# Antibody variants against an anti-sigma factor antagonist

Target, the anti-sigma factor antagonist from Actinomycetes: MTGDQAPAAEQLLRVESRRAGPAMVVTVAGEVDMFTAPRVEAAVGRALADPAVDVIVVDLTQVEFLDQAGLSALVTAHRAAQRQDEPLRVVVDHNRPVVRPLEITGLERVLALYYDVAEALGEPRGSGG

Starting antibody Fv, numbered sequentially along each chain: VH: QVQLQESGPGLVKPSETLSLTCTVSGFSVSDYTWHWVRQAPGKGLEWLGVISLRGNTYYNTPFTSRLTISVDTSKNQFSLKLSSVTAADTAVYYCARIERMTLDHWGQGTLVTVSS VL: EIVLTQSPDFQSVTPKEKVTITCRASQSVLDGLHWYQQKPDQSPKLLIKHANTLESGIPSRFSGSGSGTDFTLTINSLEAEDAATYYCQQGLSGTVTFGQGTKLEIK

Co-folded model of the target and the binder:
């Protein structure tokens, strides 16, 4: 019985979607590269096609690696969301390797960046900053 | 509409610090991410580094020990300091804005010569 | 680091001629390859973004193509004002690199 020949794509990247009212939260964990980026694009595409979804949040806080394919997937998703007049909301962690490529390319000006999912969903945060 | 202009001394002595300022007109310096690029005479373009909207800096590997990029929001400027210069640092220095992954606006450039 | 290699380094061309310039990336940059024109004693100017999209105000005789590792800038019916050095650039994944440049001169 041959079980393990190579890690499944899920072991390198996990993409999970959940509804939060009128929003779809697409949570991405692991490495986003040329082999895994299409799964992120597909998840956003499904969210865009859902008429009950007004807002798409892409949570990158668990991403360990983001290369040029990952950046391209985010730009593609952003353009698709803009065509529906609904900007993509992107959640990052200051201490993760996702921030550097976004900053060098100027995409942080283009993408709506947030530092936690509650903020991206428009939930009250109050004091504390 | 956006205009970028480099300024600073055109001549710097070896071992000293090269200091340049880019003055931004038309927009606030705090609204964009800014790059420095240089070009030695007769040579190609060389990326030096970047300062982001949030003040984070990233430097090209050969310059990490010598380069400092900073922002002065009160003057609407960002600046470059390159320490311990040699003749190899003689170049035209450009400031540039990045937008959607491209350097869409460039300053006019300023020549800095490193010579005794 | 991603290395961009342009070809040719230099080309002497006749007005009205079709000119092609290539840029090869050492690893895939998808469509994240951009082209700049630098005329003598001037700063670089963005021509083509994202492999094939013409920047606003750039003449339609310029076009770009390619993806992945192999990219081409084409000038259809060259004009005398196109005498310049052309650079490709990529900036994905935390580094910015330029090709070494291609200088075009008009006869």
């Amino acid at each position: 019985m041959t079980g393990d020949q190579a890690p499944a794509a899920e072991q390198l990247l996990r993409v999970e979607s959940r509804r939060a009212g009128p929003a779809m939260v697409v949570t991405v964990a692991g490495e986003v590269d040329m082999f895994t980026a299409p799964r992120v694009e597909a998840a956003v595409g499904r969210a865009l096609a859902d008429p009950a979804v007004d807002v798409i949040v892409v949570d990158l806080t668990q991403v360990e690696f983001l290369d040029q394919a990952g950046l391209s997937a985010l730009v593609t998703a952003h353009r698709a969301a803009q065509r529906q007049d609904e900007p993509l909301r992107v959640v990052v962690d200051h201490n993760r390797p996702v921030v550097r490529p976004l900053e060098i390319t100027g995409l942080e000006r283009v993408l709506a960046l947030y530092y936690d999912v509650a903020e991206a969903l428009g939930e009250p945060r109050g004091s504390g900053g | 509409q956006v205009q970028l202009q480099e300024s600073g001394p055109g001549l710097v002595k070896p071992s000293e610090t090269l200091s340049l300022t880019c003055t931004v007109s038309g927009f606030s310096v705090s609204d964009y991410t800014w790059h420095w690029v240089r070009q030695a005479p007769g040579k190609g373009l060389e990326w030096l580094g970047v300062i982001s909207l949030r003040g984070n800096t990233y430097y090209n590997t050969p310059f990490t020990s010598r380069l400092t990029i900073s922002v002065d929001t009160s003057k609407n400027q960002f600046s470059l300091k390159l320490s311990s210069v040699t003749a190899a640092d003689t170049a035209v220095y450009y400031c540039a804005r990045i937008e959607r992954m491209t350097l869409d606006h460039w300053g006019q450039g300023t020549l800095v010569t490193v010579s005794s | 680091e991603i290395v961009l290699t342009q070809s040719p380094d230099f080309q002497s061309v006749t007005p009205k001629e079709k000119v092609t310039i290539t840029c090869r990336a050492s690893q895939s940059v998808l469509d994240g390859l951009h082209w700049y024109q630098q005329k003598p004693d001037q700063s670089p100017k963005l021509l083509i973004k994202h492999a094939n999209t013409l920047e606003s105000g750039i003449p339609s005789r310029f076009s770009g193509s390619g993806s992945g590792t192999d990219f081409t800038l084409t000038i259809n019916s060259l004009e005398a004002e196109d005498a310049a050095t052309y650079y490709c650039q990529q900036g994905l994944s935390g580094t910015v690199t330029f090709g070494q440049g291609t200088k075009l001169e008009i006869k």

All structures and binding effects described here came from computation, not from experiment.

## 1. Light L30G and G91S

Together, light L30G and G91S were predicted to improve binding, and both were carried forward. Light Leu30 had rested against target Ala69, whereas the glycine only grazed target Ser72. Light position 91 stayed at the fringe of target Ile104 and Thr105. Removing the leucine may have let the loop settle differently, but the contacts offered no clear explanation, and neither mutation could be credited alone.

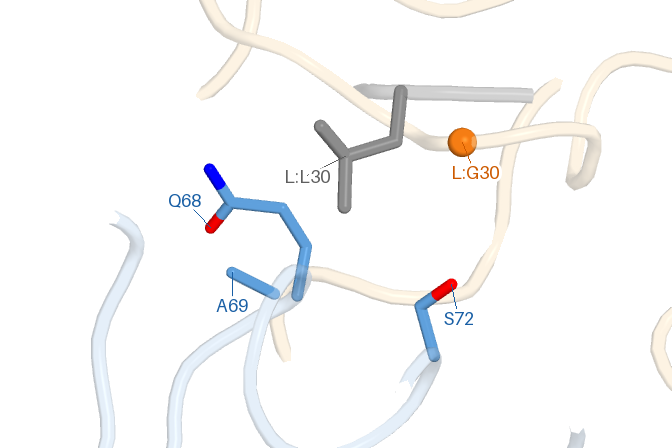
Light L30G, with the old side chain in gray, the new residue in orange, and target Gln68, Ala69 and Ser72 in blue. These views use one predicted model apiece and draw its polar contacts as dashes; a bond that most other predictions lack is treated as absent in the text.

## 2. Heavy N56R and I98V

With heavy N56R and I98V, the modelled interaction became far weaker, and the pair was dropped. Heavy Asn56 had hydrogen-bonded to target Glu103, and heavy Ile98 had packed against target Thr105. The variant could not be placed reliably on the target, so its new contacts were unknown. Arginine complements glutamate in charge but may have been too long here, although the smaller valine could also have contributed.

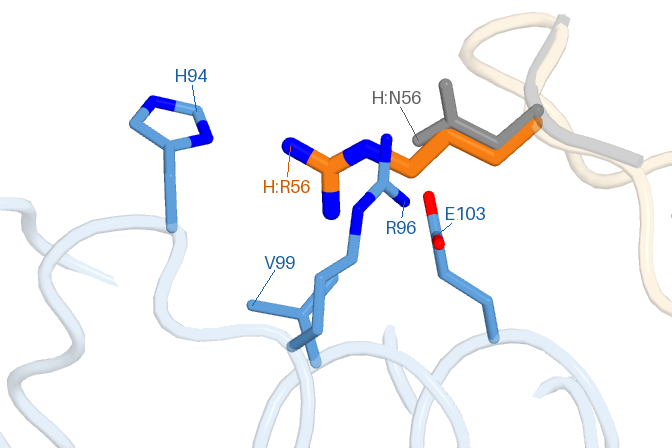
Heavy N56R, laid onto the earlier design's pose, with target His94, Arg96, Val99 and Glu103.

## 3. Heavy D31Y

Heavy D31Y reduced predicted binding and was not kept. Both aspartate and tyrosine made only glancing contact with target Arg109. Opposite charges attract even without close packing, so the aspartate may have supplied a useful negative charge that the neutral ring could not replace.

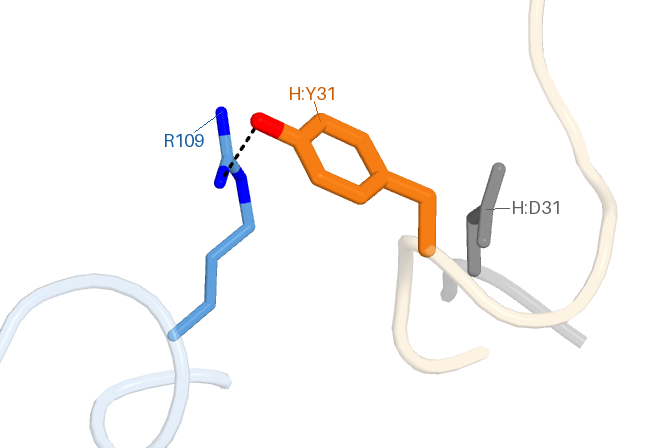
Heavy D31Y beside target Arg109.

## 4. Heavy I98L

Heavy I98L was predicted to be strongly deleterious, so isoleucine stayed. It had sat against target Thr105, while the leucine variant had no dependable bound arrangement. These side chains are similar in size and hydrophobicity, but isoleucine branches closer to the backbone. The result suggested that this part of CDR-H3 was sensitive to shape, even in a seemingly conservative exchange.

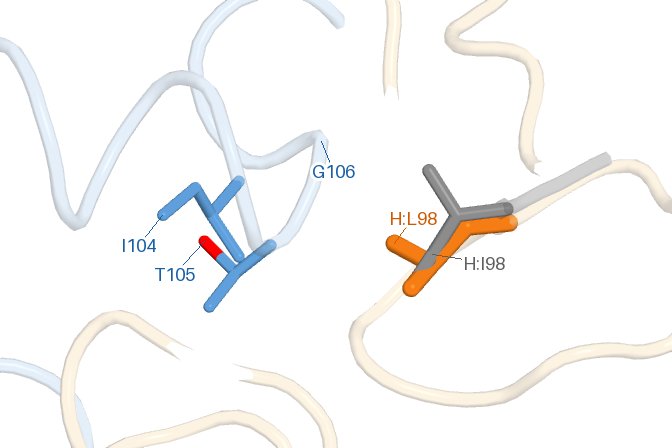
Heavy I98L with target Ile104, Thr105 and Gly106.

## 5. Light G94L

Predicted binding fell sharply with light G94L, which was discarded. The backbone of light Gly94 had hydrogen-bonded to target Arg100; with leucine, the antibody's placement became uncertain. A backbone contact can still depend on residue identity, because glycine permits turns and close approaches that other residues resist. Leucine may have distorted the loop or crowded the target.

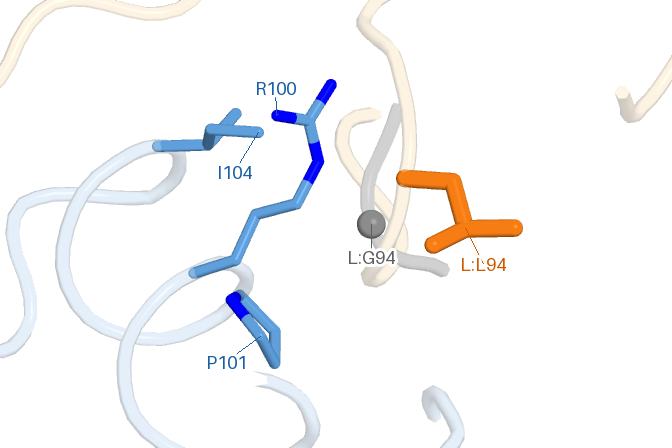
Light G94L near target Arg100, Pro101 and Ile104.

## 6. Heavy E99D

Heavy E99D strengthened the modelled interaction and joined the best design so far. Heavy Glu99 had formed a salt bridge with target Arg109, whereas the shorter aspartate only brushed that residue and target Thr105. Elsewhere, heavy Arg54 gained a salt bridge to target Glu108, and light Ser28 lost its backbone hydrogen bond to target Gln68. Keeping the charge on a shorter side chain may have allowed a better overall fit, since the local contacts alone did not explain the gain.

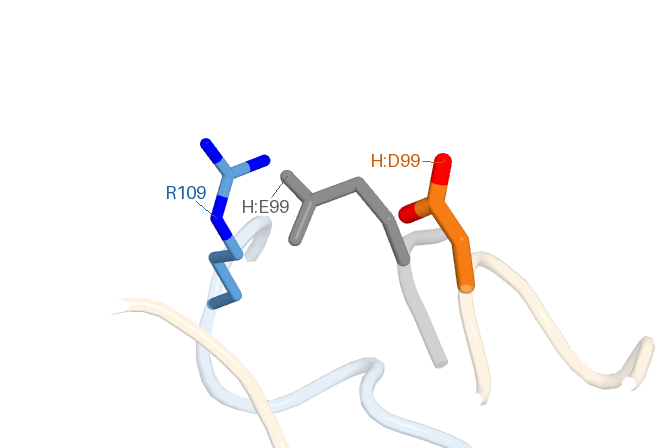
Heavy E99D beside target Arg109.

## 7. Heavy R54P

Heavy R54P was predicted to impair binding severely and was set aside. The arginine had paired with target Glu108, and no trustworthy complex emerged with proline. Proline removes the positive charge, restricts the backbone and lacks an amide hydrogen, so the damage could have reflected a reshaped CDR-H2 as well as the missing salt bridge.

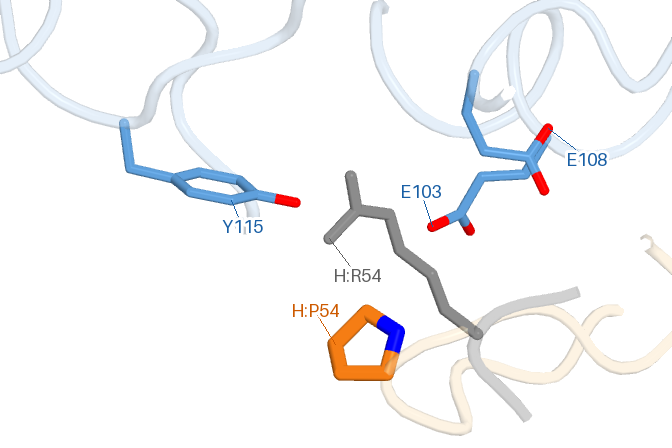
Heavy R54P with target Glu103, Glu108 and Tyr115.

## 8. Heavy D31E

Heavy D31E left predicted binding essentially unchanged, and aspartate was retained. In the best design so far, heavy Asp31 hydrogen-bonded to target Arg109 through its backbone, and glutamate did the same. Heavy Arg54 also came to rest on target Tyr115, without evident benefit. Set beside the tyrosine variant, this suggested that charge mattered more than exact length at heavy position 31.

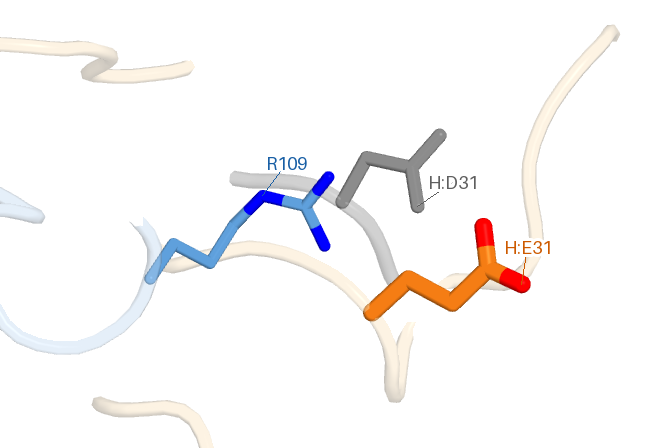
Heavy D31E next to target Arg109.

## 9. Heavy I98M and light V29D

The combination of heavy I98M and light V29D was predicted to be deleterious, and neither was kept. Methionine preserved the packing against target Thr105. Light Val29 had leaned on target Gln68, but aspartate only skimmed target Gln68 and Ser72. Trading a hydrophobic contact for a poorly partnered charge may have been costly, though the methionine's different shape could have mattered too.

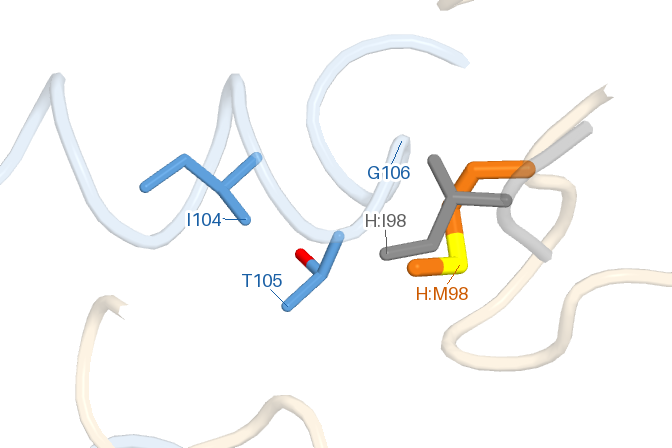
Heavy I98M with target Ile104, Thr105 and Gly106.

## 10. Heavy Y32E

Heavy Y32E was predicted to be about neutral and was not adopted. Tyrosine had packed against target Arg109 and hydrogen-bonded to it; glutamate kept the packing and formed a salt bridge. Meanwhile, the bridge between heavy Arg54 and target Glu108 disappeared. The local gain and the loss elsewhere may have cancelled, or the two side chains may simply have served Arg109 equally well.

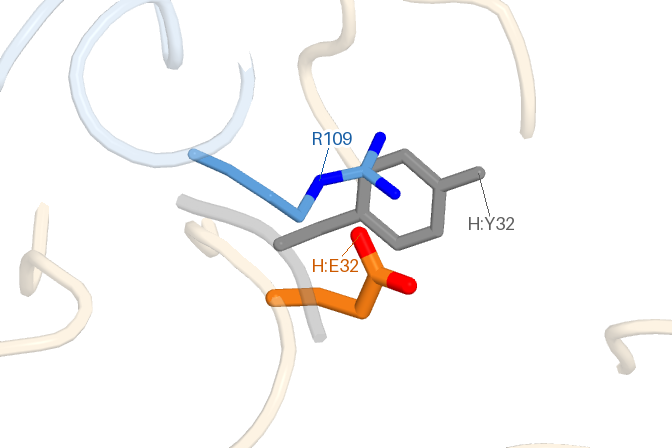
Heavy Y32E beside target Arg109.

## 11. Heavy R54N and I98V

Heavy R54N with I98V weakened the modelled interaction, leaving the best design so far in place. Heavy position 54 exchanged its salt bridge to target Glu108 for a hydrogen bond to target Glu103, while heavy Thr33 picked up a hydrogen bond to Glu108. Valine still lay against target Thr105. Neutral hydrogen bonds may not have made up for the charge pair, but valine's share could not be separated. It was at least compatible with a defined complex, which cast suspicion on N56R in variant 2.

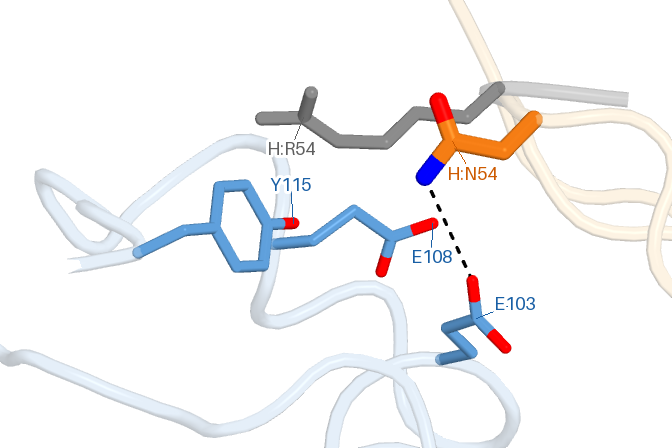
Heavy R54N with target Glu103, Glu108 and Tyr115.

## 12. Heavy Y58D

Predicted binding was reduced by heavy Y58D, so tyrosine remained. Its side chain had spread across target Arg100, Glu103 and Ile104, with a hydrogen bond to Glu103. Aspartate instead formed a salt bridge to target Arg100, and heavy Ser52 lost its own hydrogen bond to target Glu103. The new charge pair apparently could not replace broad aromatic packing and the surrounding polar network.

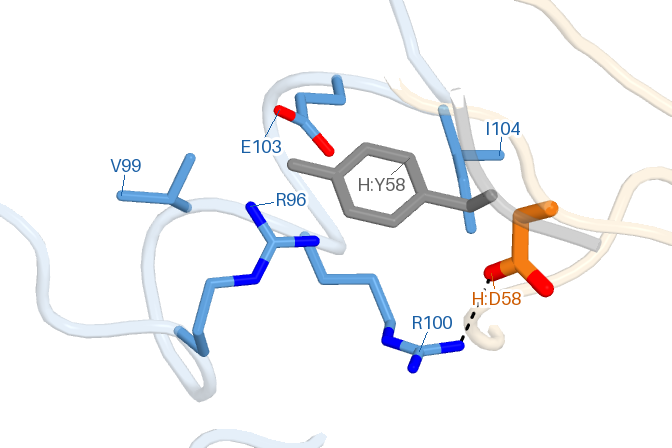
Heavy Y58D with target Arg96, Val99, Arg100, Glu103 and Ile104.

## 13. Heavy R100D

Heavy R100D was predicted to be beneficial and was carried forward. Both residues packed against target Val110, so that contact did not explain the difference. In the starting design, however, heavy Arg100 had lain close to the likewise positive target Arg79. Reversing the charge plausibly replaced repulsion with attraction, even without a direct salt bridge from the aspartate.

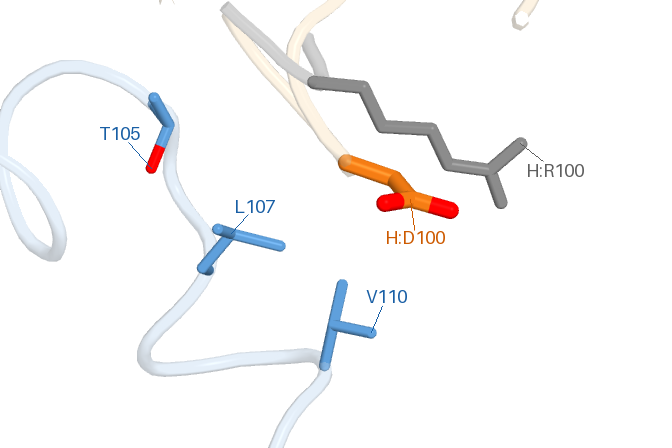
Heavy R100D with target Thr105, Leu107 and Val110.

## 14. Heavy Y32E

Made in the design now carrying heavy Asp100, heavy Y32E again left predicted binding about the same and was not kept. A salt bridge to target Arg109 replaced the tyrosine's hydrogen bond and packing. Similar outcomes in both backgrounds suggested that an aromatic and an acidic side chain were comparable partners for this arginine.

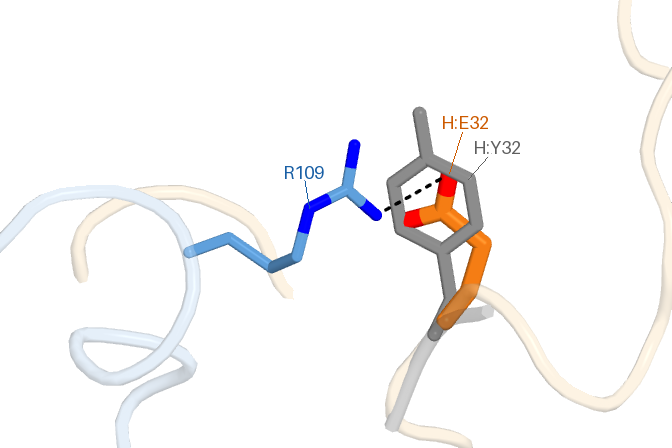
Heavy Y32E next to target Arg109.

## 15. Heavy D100I

Heavy D100I made the modelled interaction much weaker and was rejected. Isoleucine packed against target Val110, just as aspartate and arginine had. Since all three shared that contact, the preference for aspartate more likely reflected charge or loop conformation. A hydrophobic neighbor alone was a poor guide with target Arg79 also nearby.

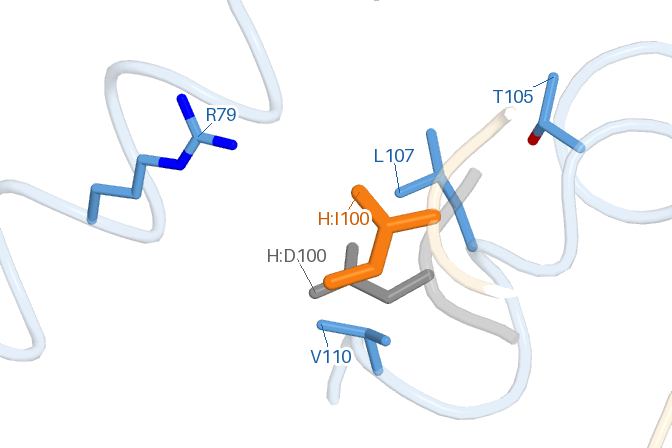
Heavy D100I with target Arg79, Thr105, Leu107 and Val110.

## The final design and what the target wants

Variant 13 was the best overall, carrying light L30G and G91S with heavy E99D and R100D. Its predicted binding was greatly improved over the start, and its interface was modelled with confidence.

Final sequence: VH: QVQLQESGPGLVKPSETLSLTCTVSGFSVSDYTWHWVRQAPGKGLEWLGVISLRGNTYYNTPFTSRLTISVDTSKNQFSLKLSSVTAADTAVYYCARIDDMTLDHWGQGTLVTVSS VL: EIVLTQSPDFQSVTPKEKVTITCRASQSVGDGLHWYQQKPDQSPKLLIKHANTLESGIPSRFSGSGSGTDFTLTINSLEAEDAATYYCQQSLSGTVTFGQGTKLEIK

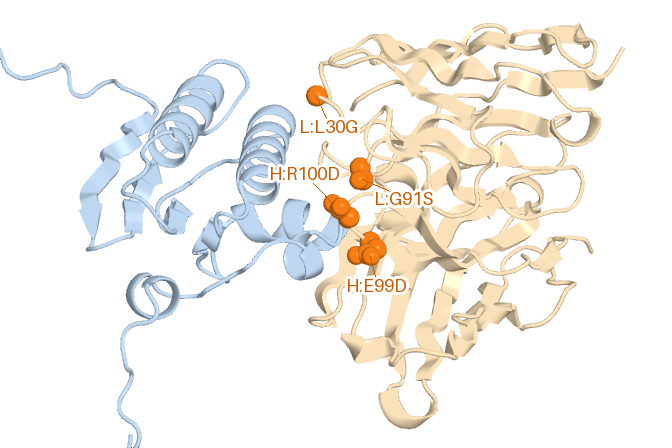
The whole final complex, with the target in pale blue, the antibody in pale orange and the side chains that differ from the start as orange spheres.

The predictions favored an interface centered on the target stretch from Arg100 to Val110. Heavy Ser52, Asn56 and Tyr58 hydrogen-bonded to target Glu103, with the broad aromatic side chain preferred over aspartate at position 58. Heavy His35 engaged target Ile104, while hydrophobic heavy Ile98 and Met101 covered target Thr105. Light Leu92 lay against target Gln68 and Leu71, and light Asp31 and His50 met target Arg79. Several of these positions were never varied, so their roles rested on modelled contacts alone.

Near target Arg79 and Arg109, the predictions favored acidic side chains: aspartate at heavy positions 99 and 100, either acid at heavy 31, and glutamate about as much as tyrosine at heavy 32. They also favored glycine at light 94, the light Gly30 and Ser91 pair, and arginine at heavy 54, although that arginine ended up against target His94 rather than bridging to target Glu108.

The mutations to avoid, by these predictions, were proline at heavy 54, leucine at heavy 98 or light 94, tyrosine at heavy 31, and isoleucine or a return to arginine at heavy 100. A new salt bridge was no guarantee of stronger predicted binding, particularly when it cost existing packing and hydrogen bonds.